A tryptophan on one of the target's helices marks this binding site, along with nearby phenylalanines and polar loops. The target is a DNA-binding transcriptional regulator of the Lrp family, and the binder is a 69-residue minibinder that meets it with two helices.

Target sequence: MSDDAPDWTFKDRDTVILSELAADPQRSSRELTKILAEKHDIDVSHVTVSETIRRMREEGVFREAIVPNEKYYTFALFEFKFDPEHFADEWHDAMVSIRDDAHTLFYFLSDGEYQWKSVMMFESPEAQSKWIHEFYKHHGKVVSNLRNSAVHNVLKFRTDPELFERLGGE

Starting design: GPSRRARRLQAVVKIEHGIYLPRLRRYDRAERRRERGDVDDDEYRRARREYEAAQRALNRAVIAALRAD

This is the structural model for those sequences.
């Protein structure tokens, strides 16, 4: 049995808690309790709300991260097209290098022509150029092409509360 | 016998050589024919579907190997 199988069984109020937390992640359990009672007609203690959030966090129901703002850093999207002739010998070291690099915010294994995609952030364009050079030096055989695009603006960075309502099936 | 990690790395090689590469080559041939106007839509669709399935199988083997680290 895969250790990636979901362990969490949602109650209706879990979805409501997630929705209101997504609307303002800084809300305390006491604020959430008040909102649940007043807006959703859900009468639970703040201890129950706090415990529910703690358990969801422990079970990985949602992710939490501080992500730097792109206006202070060099923010880029990378796409890697692997070279099928070298993939078998080179893939693991290359993928671990990207996954474990401090500049990597997201790293995706996907389909399509460019099978690996990453979102990366650098202290400067010079640091980005150095990273690309070092990647080619150590892992260049694994790719037939690598391309990157500058991120000028992040136009949306939030989870809409409605998303959790849709995922909850109501 | 080989370790769990070693078995998973071996599976990536087997899938890549035995399934992924032949399906990629078939799909590449079908794409080149389509670009030339020599269209067999059924073969193109079959080749694409089988290639996409091979890519998913390779991706699963890669993920399993990374998790064995």
């Amino acid at each position: 049995m895969s250790d990636d199988a979901p362990d969490w069984t949602f109650k209706d109020r879990d979805t409501v808690i997630l929705s209101e937390l997504a609307a303002d992640p800084q809300r305390s359990s006491r604020e959430l309790t008040k909102i649940l009672a007043e807006k959703h007609d859900i009468d639970v203690s703040h201890v129950t709300v706090s415990e529910t959030i703690r358990r969801m966090r422990e079970e990985g129901v949602f992710r939490e991260a501080i992500v730097p703002n792109e206006k202070y850093y060099t923010f880029a999207l990378f796409e890697f097209k692997f070279d099928p002739e070298h993939f078998a010998d080179e893939w693991h070291d290359a993928m671990v290098s990207i996954r474990d690099d401090a500049h990597t915010l997201f790293y995706f294994l996907s389909d399509g022509e460019y099978q690996w995609k990453s979102v990366m952030m650098f202290e400067s364009p010079e640091a980005q150029s150095k990273w690309i050079h070092e990647f080619y030096k150590h892992h260049g055989k694994v790719v037939s092409n690598l391309r990157n695009s500058a991120v000028h603006n992040v136009l949306k960075f939030r989870t809409d509360p409605e998303l959790f309502e849709r995922l909850g099936g109501e | 016998g080989p370790s769990r990690r070693a078995r998973r790395l071996q599976a990536v090689v087997k899938i890549e050589h035995g399934i992924y590469l032949p399906r990629l080559r078939r799909y590449d041939r079908a794409e080149r024919r389509r670009e030339r106007g020599d269209v067999d839509d059924d073969e193109y669709r079959r080749a694409r579907r089988e290639y996409e399935a091979a890519q998913r199988a390779l991706n699963r083997a890669v993920i399993a190997a990374l998790r064995a680290d």

All structures and outcomes here are computed, not measured, with each design judged at its predicted interface. Mutations are always in the binder, and residues numbered above 69 are the target's. Each mutant is made from and compared with the working design, the best so far.

## Mutant 1

What do Q55S, N59W and I63F do together on helix 2?

Prediction: The combination is computed to be strongly unfavorable. Binder Q55 and N59 originally hydrogen-bond to the backbone of target G112 and S110, respectively, while N59 and I63 rest against L109. The mutant cannot be placed reliably, so lost bonds and added bulk are only possible causes.

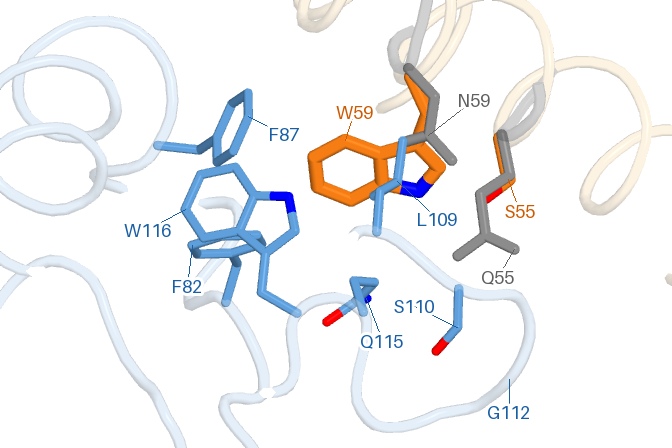
N59W and Q55S near target L109, S110 and G112, with old side chains gray, new ones orange and target residues blue. The close-ups each come from a single predicted structure, whose polar contacts are dashed; some don't hold up in repeat predictions, and the text doesn't count them.

## Mutant 2

How does L58H, on helix 2, affect binding?

Prediction: Predicted affinity falls sharply. The leucine lies against target F87, and with the more polar histidine no dependable complex emerges. That leaves no new contacts to explain the loss.

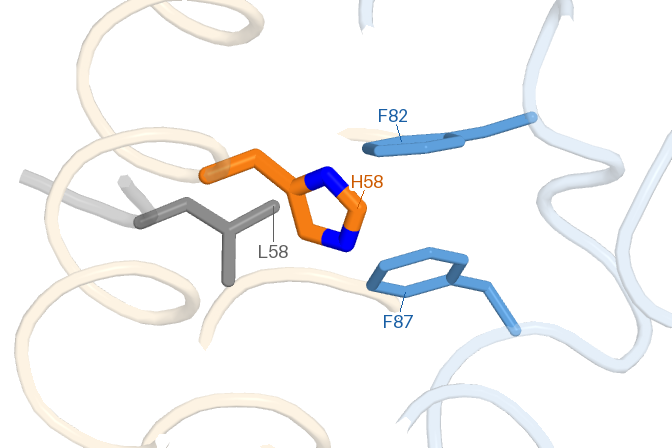
L58H beside target F82 and F87.

## Mutant 3

What happens when Y51W enlarges a ring on helix 2?

Prediction: Predicted binding is essentially unchanged, and Y51 stays. The tyrosine only grazes target Q115, and tryptophan finds no lasting partner. Binder Q55 loses its bond to the G112 backbone at little apparent cost.

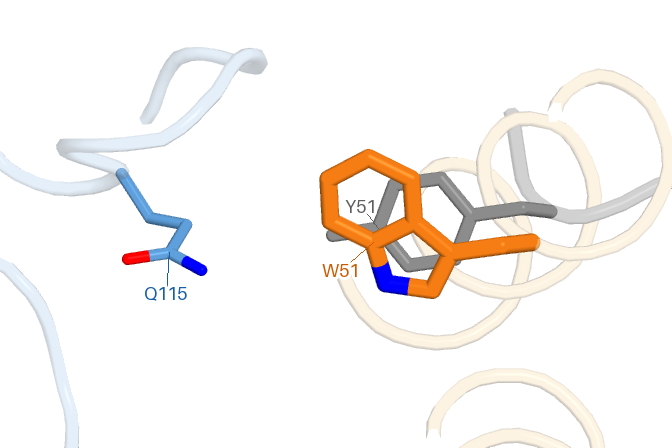
Y51W beside target Q115.

## Mutant 4

Does N59T, exchanging one polar side chain for another, matter?

Prediction: This mutant is predicted to bind far worse. Asparagine touches target L109 and bonds to the S110 backbone, whereas threonine yields no trustworthy binding arrangement. The shorter, branched side chain probably cannot reproduce the amide's reach.

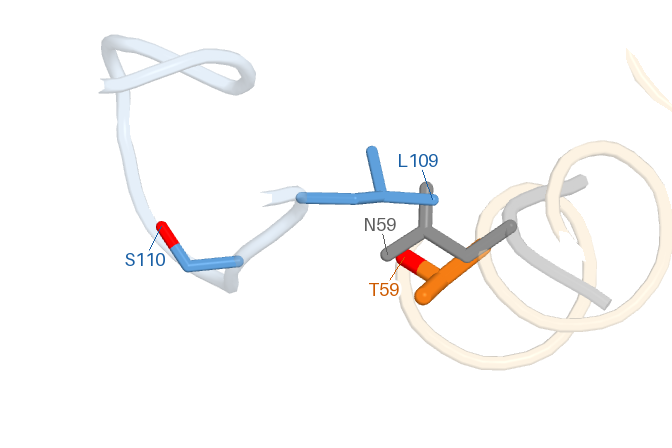
N59T with target L109 and S110.

## Mutant 5

What follows from A65V, R67K and D69K at the binder's C-terminal end?

Prediction: Computed affinity drops steeply. Beforehand, A65 meets target W91, R67 brushes target D4, and D69 hydrogen-bonds to H92. The mutant's placement is uncertain. Charge reversal at 69 may contribute, but its effect is not isolated.

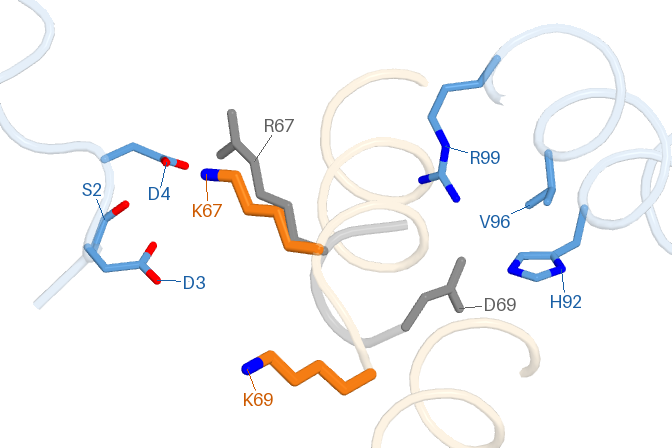
D69K and R67K, overlaid on the earlier design's pose, near target D4, H92 and R99.

## Mutant 6

How do N59R and L66D on helix 2 fare with D69Y in the tail?

Prediction: They are computed to be highly unfavorable. The mutations replace side chains that bond to target S110 and H92, and put a charge where L66 covers W91. Any of these could hurt, and no reliable complex distinguishes them.

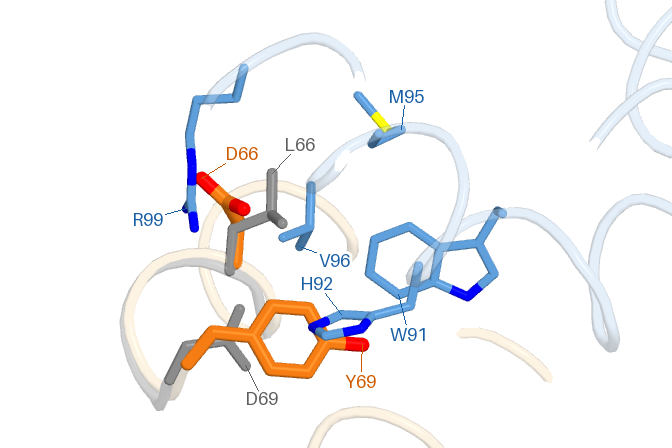
D69Y and L66D, overlaid on the earlier design's pose, near target W91, H92 and R99.

## Mutant 7

What is the effect of L9R, L24H and E31R along helix 1?

Prediction: Predicted affinity rises, and all three enter the working design. R9 keeps leucine's packing against target W91 and H92 and adds a hydrogen bond to H92, as suits a long side chain with a polar tip. H24 still meets P84, while position 31 has no stable contact before or after. Nearby packing also shifts, with binder V12 gaining F87 and V62 losing it. No single mutation can be credited.

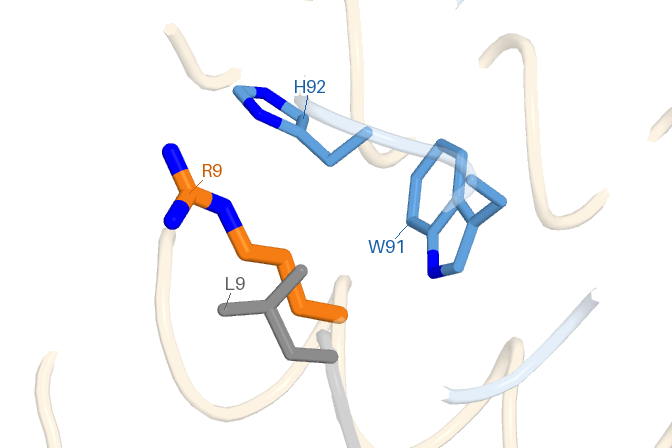
L9R beside target W91 and H92.

## Mutant 8

What if E16N on helix 1 accompanies L58H and V62I on helix 2?

Prediction: The mutant is predicted to bind better and becomes the working design. N16 stays against target F87 and adds a bond to the P84 backbone. H58 touches F82 as well as F87, and the larger I62 reaches F87 while keeping W91, M95 and L109. Binder Y51 and Q55 gain bonds to Q115.

L58H alone is very unfavorable in the starting design, so its effect appears to depend on the surrounding residues.

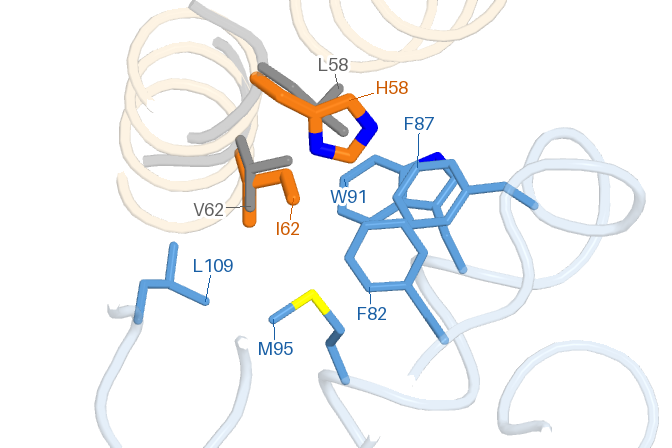
V62I and L58H among target F82, F87, W91, M95 and L109.

## Mutant 9

How does the binder respond to D69F at its last residue?

Prediction: The mutation is computed to be very unfavorable. Aspartate hydrogen-bonds to target H92 and forms a salt bridge with R99. Phenylalanine lies against both but can make neither interaction, suggesting that packing is a poor substitute for polar pairing here.

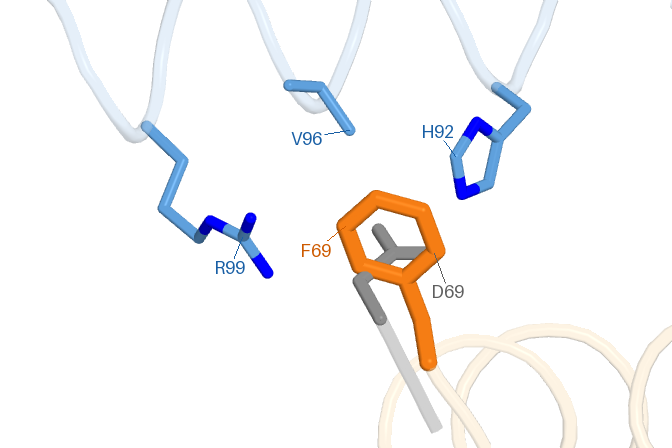
D69F near target H92, V96 and R99.

## Mutant 10

What comes of combining Q55N with the reversions H24L and H58L?

Prediction: Predicted affinity falls. L24 still touches target P84, but L58 keeps only F82. The shorter N55 lacks glutamine's bonds to G112 and Q115, and binder Y51 and N59 also lose bonds to Q115. This thinner polar network is a plausible cause, though the mutations cannot be separated.

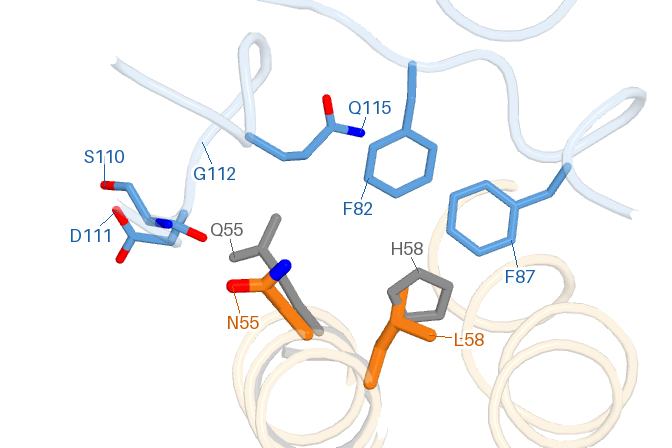
Q55N and H58L near target F82, F87, G112 and Q115.

## Mutant 11

What does R25H do on helix 1?

Prediction: The mutant is predicted to bind worse. Arginine's salt bridge with target E85 becomes a hydrogen bond from a mostly neutral histidine, which probably suits the acid less well. Bonds from binder Y51 and N59 to Q115 also disappear.

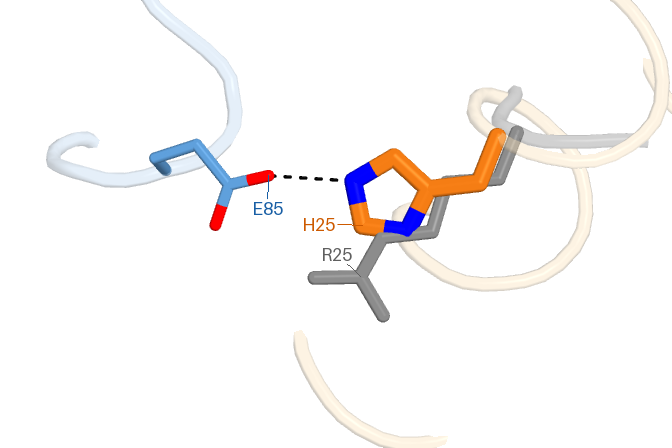
R25H beside target E85.

## Mutant 12

How does H58V, a smaller side chain on helix 2, compare?

Prediction: Modelled affinity falls a long way. Histidine spans target F82 and F87, while valine only skims F82 and Q115, and binder Y51 loses its Q115 bond. Valine seems too short to fill the space beside these rings.

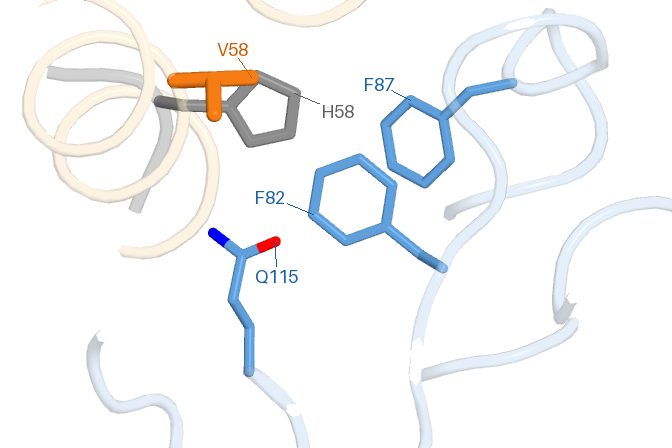
H58V with target F82, F87 and Q115.

## Mutant 13

What results from H24F, Y51T and L66S, spread over both helices?

Prediction: Together they are computed to be strongly unfavorable. F24 preserves the contact with target P84, but T51 loses tyrosine's bond to Q115. L66 lightly touches the W91 helix, and serine touches less of it. Binder N16 also loses its P84 backbone bond, so the cost may be shared among several sites.

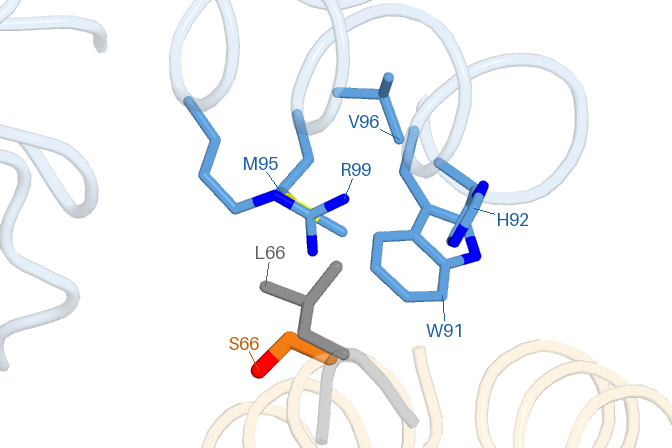
L66S near target W91, M95 and R99.

## Mutant 14

Where do Q55E, N59F and I62P, all on helix 2, leave the design?

Prediction: It is predicted to bind much worse. The original amides bond to target G112, S110 and Q115, and I62 sits among F87, W91, M95 and L109. No credible complex forms with the replacements. Proline may distort the helix, and losing the amides could also matter.

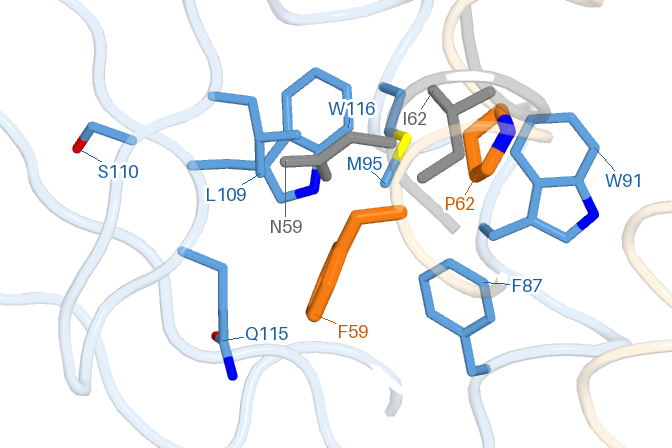
I62P and N59F among target F87, W91, L109 and S110.

## Mutant 15

What changes with N16H on helix 1?

Prediction: This mutation is computed to be favorable and joins the working design. Histidine retains the bond to the target P84 backbone and the contact with F87, and now also packs against P84. A ring that can both pack and hydrogen-bond likely suits this loop, even though some contacts elsewhere lapse.

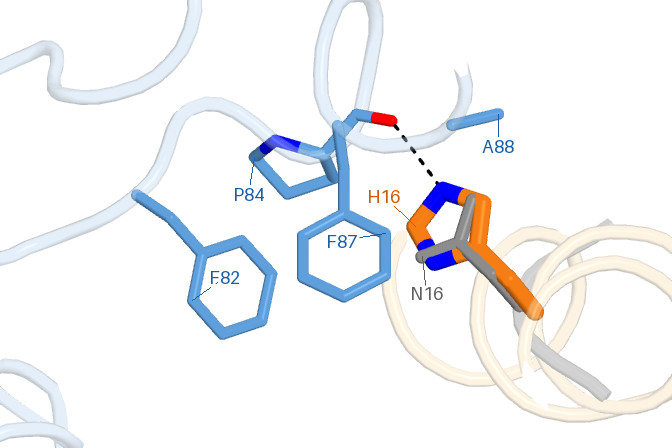
N16H near target F82, P84, F87 and A88.

## Mutant 16

How do R9G and H16R on helix 1 combine with A65I on helix 2?

Prediction: Predicted affinity falls greatly. Glycine gives up the contacts with target W91 and H92 and may loosen the helix. R16 keeps F87 but loses both the bond and the packing at P84, while I65 meets W91 as alanine does. The helix 1 losses are likely contributors, but neither is isolated.

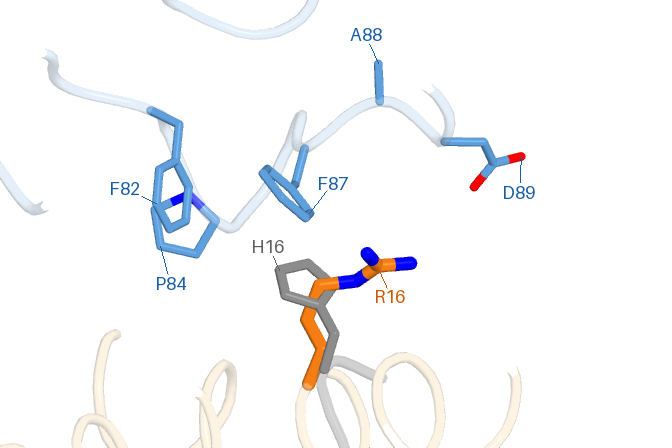
H16R near target P84, F87 and A88.

## What does this target want from a binder?

The best design overall is mutant 15, predicted to bind far better than the start and modelled with a confident interface. It carries L9R, E16H, L24H, E31R, L58H and V62I.

Final design: GPSRRARRRQAVVKIHHGIYLPRHRRYDRARRRRERGDVDDDEYRRARREYEAAQRAHNRAIIAALRAD

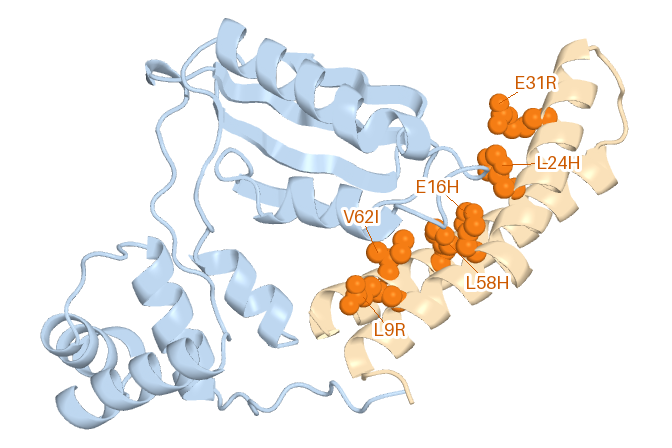
The whole final complex, with the target pale blue, the binder pale orange and side chains that differ from the start as orange spheres.

The predictions favor a well-packed center over target F82, F87, W91, M95 and L109. Binder V12, I62, I63 and A65 supply nonpolar surface, joined by the long chain of R9 and the rings of Y20 and H58. The support for R9, H58 and I62 comes largely from combined mutations, and histidine at 58 is favored only in its later surroundings.

Around that center, they favor polar side chains with suitable reach and charge. Single mutations support histidine at binder position 16 for the target's P84 loop, arginine at 25 for E85, asparagine at 59 for the S110 backbone, and aspartate at 69 for H92 and R99. Combined mutations suggest keeping binder Y51 and Q55 near target Q115.

The predictions argue against weakening the charge pairs at binder positions 25 and 69, and against short, branched side chains such as valine at 58 or threonine at 59. Glycine at 9 and proline at 62 also look best avoided, although each appears only alongside other mutations.